Scientist: The target is a DUF551 domain-containing protein, possibly just one domain of it: MSNGINKEIVLHCLKSASDFHDEICEECPMYSKCDHTWKSKVYERALELIENQWIPVKERVPLFAGCAVLAILENAYGQRKVEKIFTGYGYGKRWYCNNKCIDMEKWKVIAWMPLPEAYGGGQ

The starting design is an 83-residue minibinder: NMFNKTRNKLKSILKKAKALLKKVRAAKGGKGMKDLKKQFDKLGKEFDKAEKEVMKLSDDDENKLFKLVMKIHVEMFRIQILL

Where do they meet?

Colleague: The structures and binding effects are all computed predictions, with no experimental measurement behind them. Binder helices 2 and 3 lie against a surface made mostly of loops. There the target offers the aromatic rings of Phe64, Phe86, Tyr89, Tyr91 and Tyr96, along with the positive charges of Lys93, Arg94 and Lys100.

Scientist: Each step alters the reference, the best binder so far. What do the replacements Phe66Met and Gln80Ile do in helix 3?

Colleague: They come out far behind in the prediction. Originally, Phe66 rests against target Phe86, Tyr96 and Asn99, while Gln80 touches target Tyr91 and hydrogen-bonds to the Gly90 backbone. The variant cannot be placed reliably, so its contacts are unknown, and neither replacement can be blamed alone.

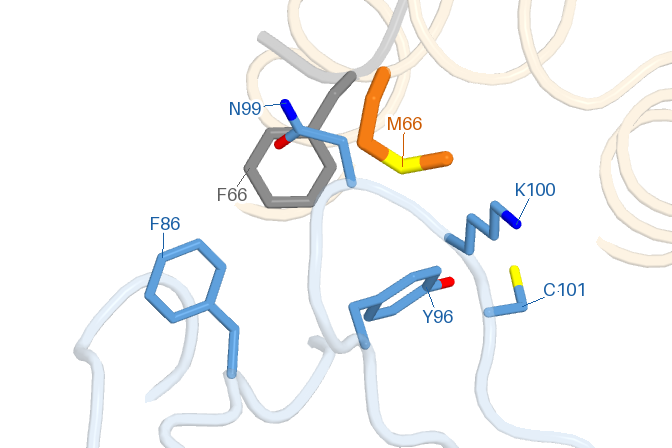
Phe66Met, with the old side chain gray, the new one orange, and target residues including Phe86, Tyr96 and Asn99 blue. These views use one predicted model apiece and draw its polar contacts as dashes; the text counts only contacts that most of the models share.

Scientist: What about Lys52Asp in helix 2 with Asn63Ser in helix 3?

Colleague: Predicted affinity is higher, making this the reference. Lys52 has no stable partner, whereas Asp52 forms a salt bridge with target Arg94. Ser63 keeps the hydrogen bond to target Asn99, though not the packing. Better charge matching plausibly helps, but the replacements are not separated.

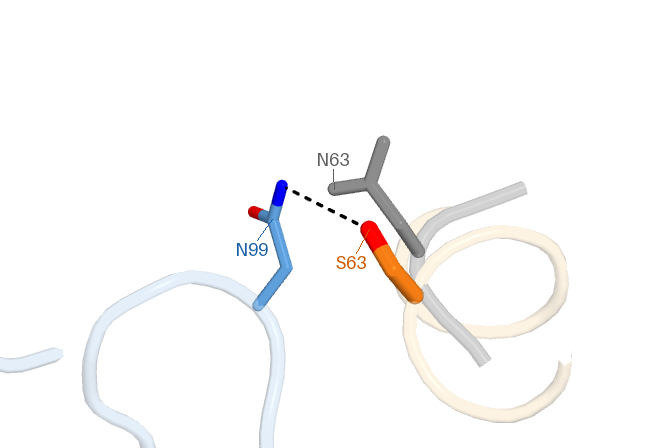
Asn63Ser beside target Asn99.

Scientist: And Phe66Asp alone?

Colleague: The calculation strongly disfavors it, and yields no trustworthy bound arrangement. A short, charged side chain probably cannot replace a ring against target Phe86 and Tyr96.

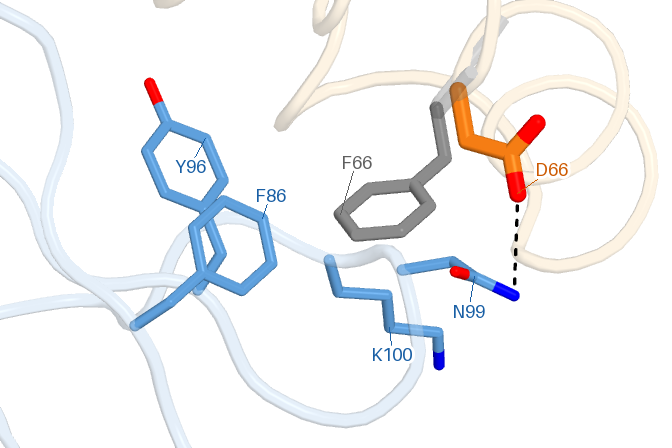
Phe66Asp with target Phe86, Tyr96 and Asn99.

Scientist: How do Glu51Lys in helix 2 and Phe77Ile in helix 3 fare?

Colleague: Predicted affinity is much lower. In the reference, Glu51 pairs with target Arg94 and hydrogen-bonds to Tyr96, while Phe77 covers target Leu63, Phe64 and Ala65. The new complex is too uncertain to read, but charge repulsion and loss of the ring could both contribute.

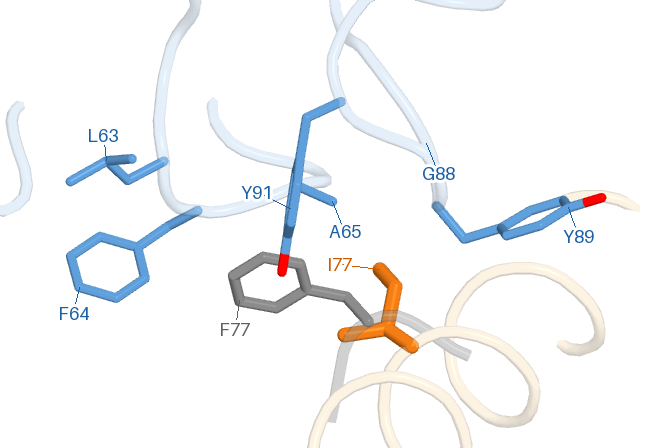
Phe77Ile near target Leu63, Phe64 and Ala65.

Scientist: What happens with Asp52Ser and, in helix 3, Met76Ala?

Colleague: The pair comes out behind in the prediction. Ser52 gives up the salt bridge to target Arg94, and binder Asp48 loses its backbone hydrogen bond with that arginine. Ala76 still touches target Tyr89, but has less surface to offer than methionine. Either replacement could matter.

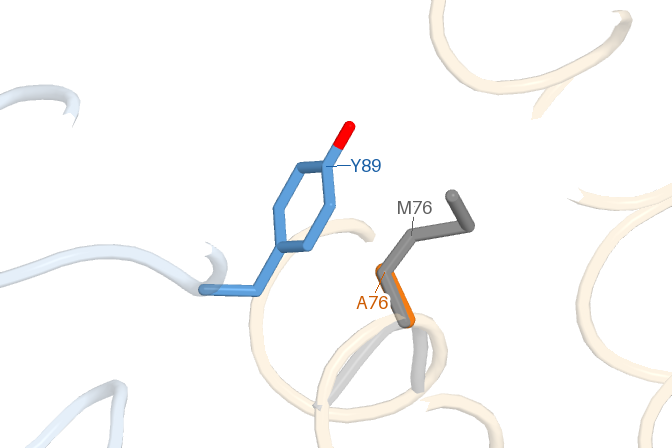
Met76Ala beside target Tyr89.

Scientist: And Phe66Tyr with Met76Phe?

Colleague: They are heavily disfavored by the calculation. Both rings keep the old partners, but binder Ser63, Met70 and Phe77 lose contacts with target Asn99, Gly66 and Leu63 respectively, although Phe77 gains target Tyr91. The added bulk may shift how helix 3 sits.

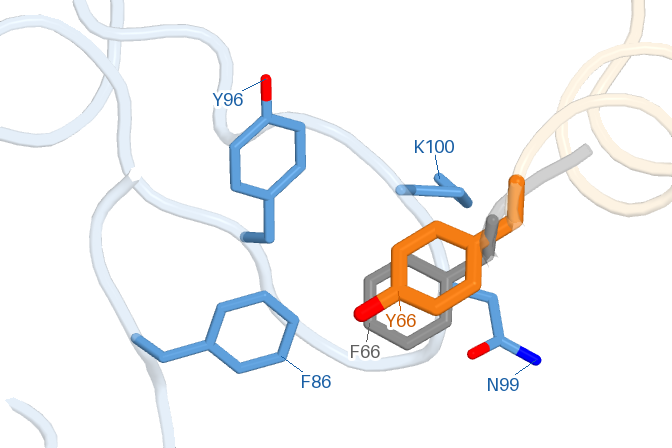
Phe66Tyr among target Phe86, Tyr96 and Asn99.

Scientist: What does Met76Val do by itself?

Colleague: It lowers predicted affinity. Valine still meets target Tyr89, and binder Phe77 even gains target Tyr91, so the contacts offer no clear explanation. Methionine's reach may fit better, and beta-branched valine is generally less comfortable in a helix.

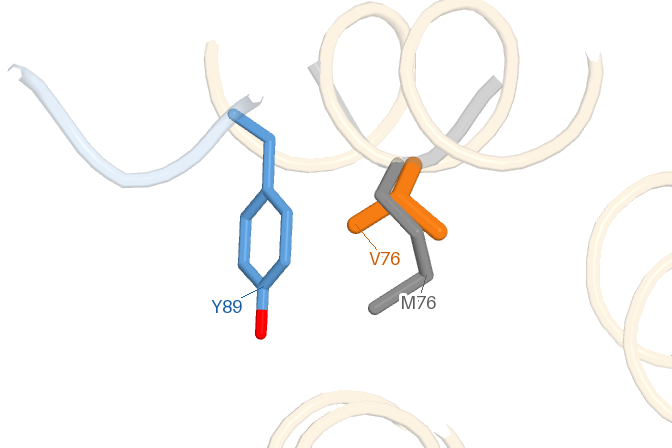
Met76Val next to target Tyr89.

Scientist: How about Phe47Tyr, in helix 2?

Colleague: It falls behind in the prediction. Either ring lies against target Tyr89. Some packing is gained elsewhere, but binder Asp48 loses its backbone hydrogen bond with target Arg94, and binder Met70 leaves target Gly66. Accommodating the hydroxyl may disturb the fit.

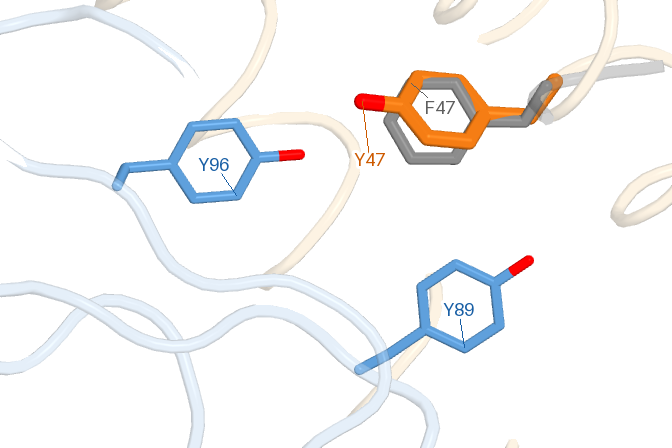
Phe47Tyr with target Tyr89 and Tyr96.

Scientist: And Glu51Ile together with Gln80Ile?

Colleague: Predicted affinity is about unchanged, so the reference stays. Ile51 still touches target Arg94, without the salt bridge or the hydrogen bond to Tyr96. Ile80 loses the bond to target Gly90 but contacts Tyr89 as well as Tyr91. Added nonpolar packing may offset the polar losses.

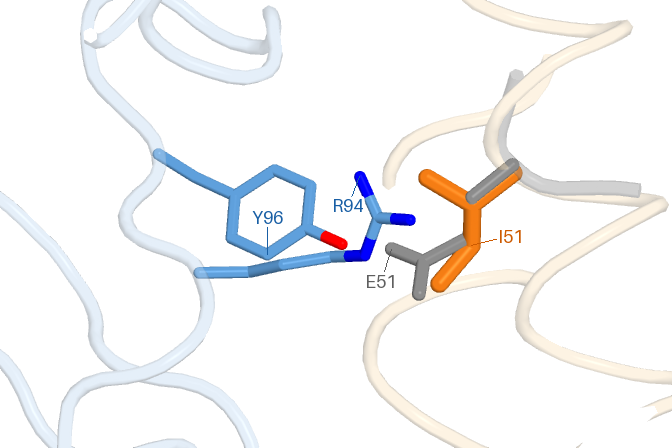
Glu51Ile beside target Arg94 and Tyr96.

Scientist: What comes of His73Asn, in helix 3?

Colleague: It comes out ahead in the prediction and becomes the reference. Asparagine keeps histidine's hydrogen bonds to target Tyr96 and the Tyr89 backbone, while no longer packing against Tyr89. Binder Glu51 gains packing with target Tyr96, and binder Met55 with target Asp103. Perhaps making the same bonds with a smaller group lets the helices settle better.

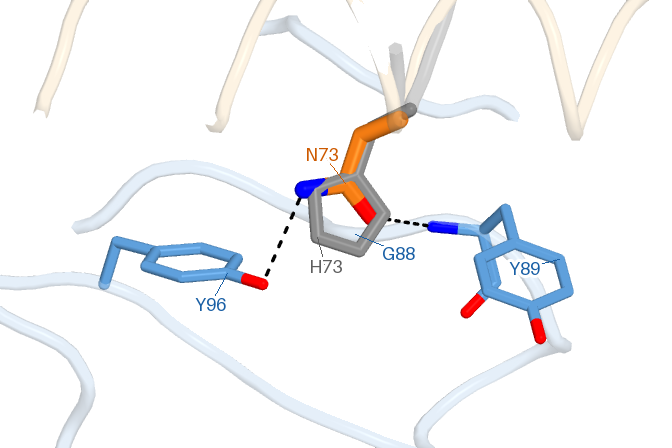
His73Asn among target Gly88, Tyr89 and Tyr96.

Scientist: Then Glu62Gln with Asn73His, both in helix 3?

Colleague: The calculation disfavors them. Gln62 stays against target Lys100 but loses the hydrogen bond to the Cys101 backbone. His73 regains its packing with target Tyr89, yet it undoes the previous step's gain, which probably explains at least part of the drop.

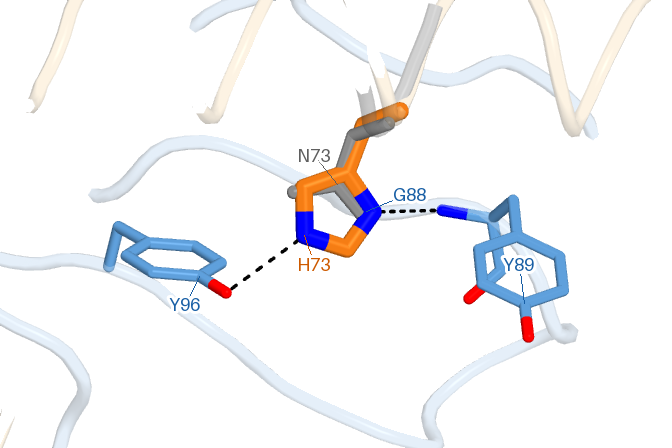
Asn73His with target Gly88, Tyr89 and Tyr96.

Scientist: What about Asp59Ala and Phe77Leu, in the same helix?

Colleague: They come out roughly level in the prediction and are not kept. Ala59 loses the salt bridge to target Lys100 and only grazes it. Leu77 retains target Phe64 and Ala65, trading Leu63 for Tyr91. Neither that bridge nor the ring appears essential.

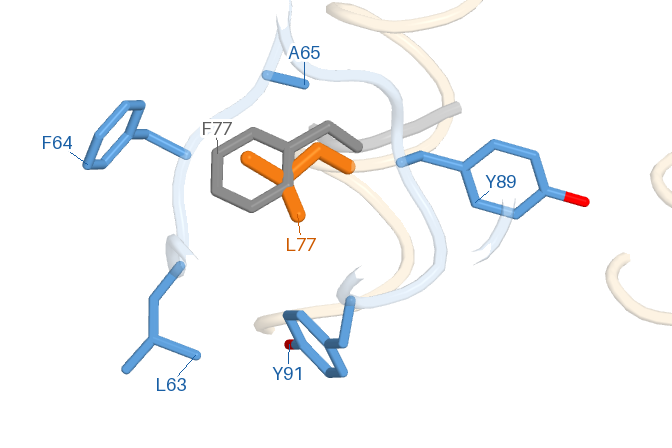
Phe77Leu near target Leu63, Phe64, Ala65 and Tyr91.

Scientist: And Glu51Arg with Met55Val, in helix 2?

Colleague: Predicted affinity is far lower. Arg51 still hydrogen-bonds to target Tyr96, but puts a positive charge beside target Arg94 in place of a salt bridge. Met55 reaches target Cys101 and Asp103, whereas valine merely brushes Cys101. Repulsion is a likely contributor, consistent with the Glu51Lys step, though neither step isolates it.

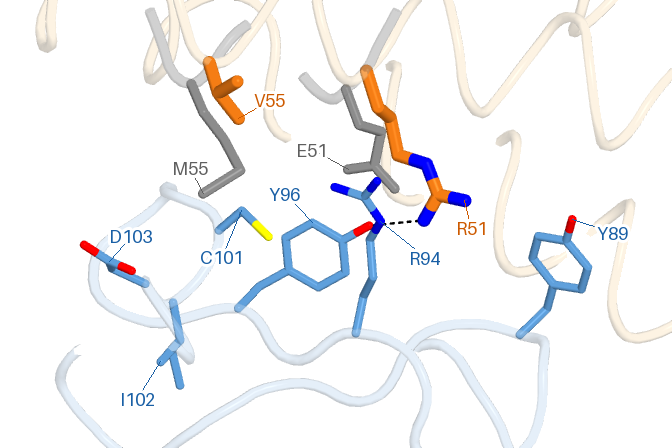
Glu51Arg and Met55Val with target Arg94, Tyr96, Cys101 and Asp103.

Scientist: How do Ser63Glu and Gln80Leu compare?

Colleague: They trail the reference in the prediction. Glu63 keeps the hydrogen bond to target Asn99 and adds packing. Leu80 stays on target Tyr91 but cannot bond to the Gly90 backbone. That loss may count, although the Glu51Ile and Gln80Ile pair tolerates it, so the cause is unclear.

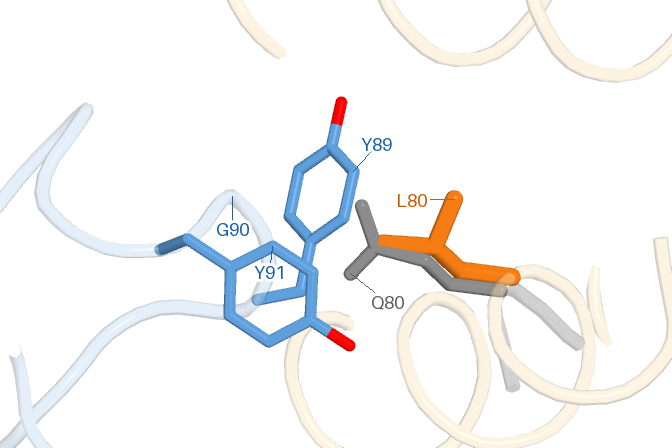
Gln80Leu beside target Tyr89, Gly90 and Tyr91.

Scientist: What does Phe66Glu do alone?

Colleague: It is disfavored by the calculation. Glutamate keeps contact with target Asn99 but leaves Phe86 and Tyr96, and binder Glu51 and Ser63 lose polar links to target Arg94 and Asn99 respectively. As with aspartate, an acid seems ill suited to this aromatic patch.

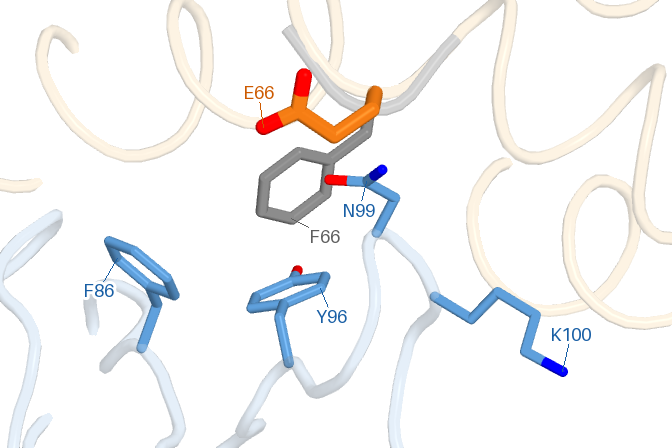
Phe66Glu near target Phe86, Tyr96 and Asn99.

Scientist: And Met55Ala with Glu62Gln?

Colleague: The calculation has no clear preference, and the reference stands. Ala55 no longer reaches target Cys101 or Asp103, and Gln62 again loses the bond to the target's Cys101 backbone. These contacts therefore look dispensable.

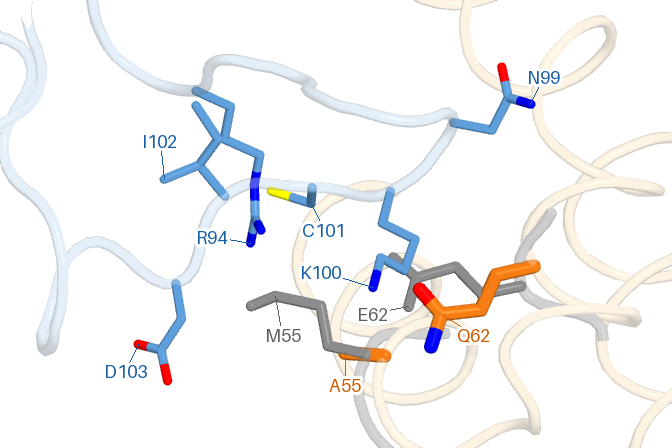
Glu62Gln and Met55Ala with target Lys100, Cys101 and Asp103.

Scientist: What about Gly44Ala and Val54Ser, in helix 2?

Colleague: The calculation favors them, and both are carried forward. Like glycine, Ala44 only skims target Tyr89 and Lys93, and position 54 has no lasting target contact either way. Binder Phe77 gains target Tyr91, while binder Asp48 and Ser63 lose their links to target Lys93 and Asn99. These shifts do not explain the gain. Alanine may stabilize the helix better than glycine, but its effect is not isolated.

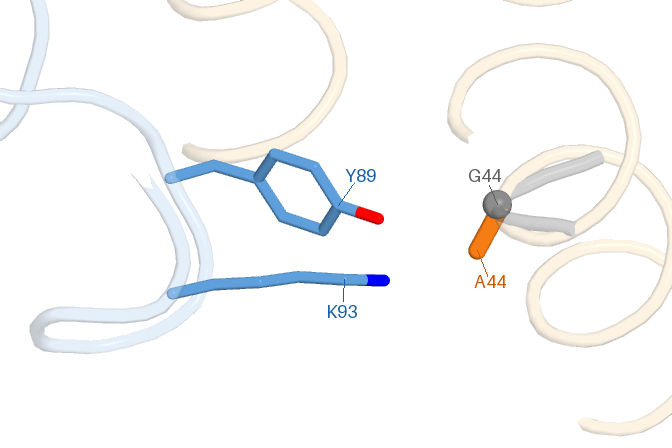
Gly44Ala near target Tyr89 and Lys93.

Scientist: And Phe47Tyr with Phe66Leu?

Colleague: Predicted affinity is lower. Tyr47 still meets target Tyr89, while Leu66 keeps target Tyr96 and Asn99 but misses Phe86. Since Phe47Tyr is disfavored alone in an earlier step, leucine's share is uncertain.

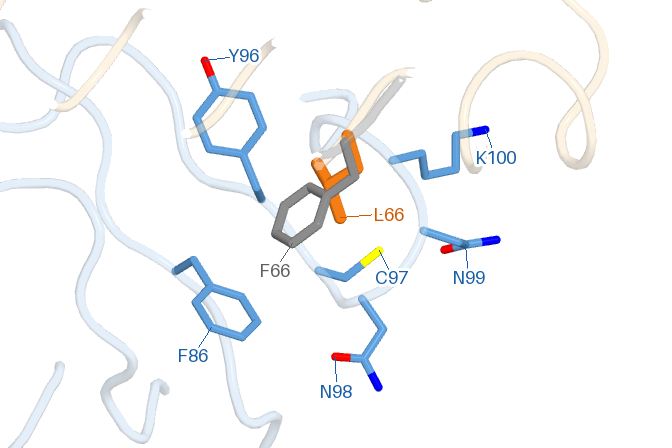
Phe66Leu among target Phe86, Tyr96 and Asn99.

Scientist: Which design is best overall?

Colleague: The one carrying Gly44Ala, Lys52Asp, Val54Ser, Asn63Ser and His73Asn. It comes out far ahead of the start in the prediction, with a confidently modelled interface: NMFNKTRNKLKSILKKAKALLKKVRAAKGGKGMKDLKKQFDKLAKEFDKAEDESMKLSDDDESKLFKLVMKINVEMFRIQILL

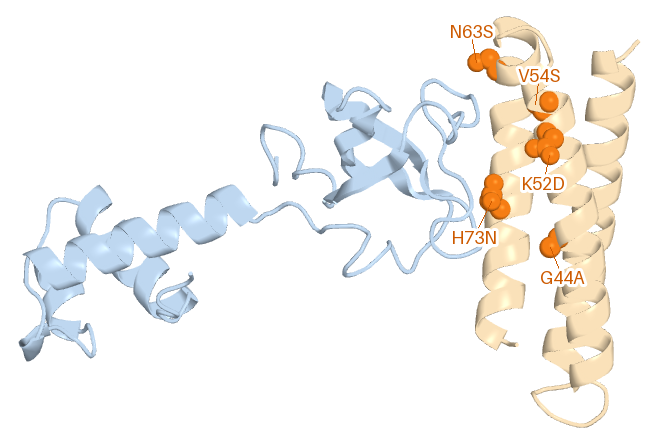
The final complex, with the target pale blue, the binder pale orange, and side chains that differ from the start as orange spheres.

Scientist: So what does this target want from a binder?

Colleague: The predictions favor a closely fitted hydrophobic face: binder Phe66 against target Phe86 and Tyr96, and binder Phe47 and Met76 against target Tyr89. Binder Phe40, Val69 and Met70 add packing, though they are never varied. Position 77 covers target Phe64 and Ala65 with phenylalanine or, apparently, leucine.

Among polar residues, they favor asparagine over histidine at 73, bonding to target Tyr96 and the Tyr89 backbone. The best design also surrounds target Arg94 with binder Asp48, Glu51 and Asp52, while contacts from positions 55, 59 and 62 seem more negotiable.

They argue most directly against acids at 66, valine at 76 and tyrosine at 47. Paired replacements also suggest avoiding a positive charge at 51 and other substitutes for Phe66, even one as similar as tyrosine.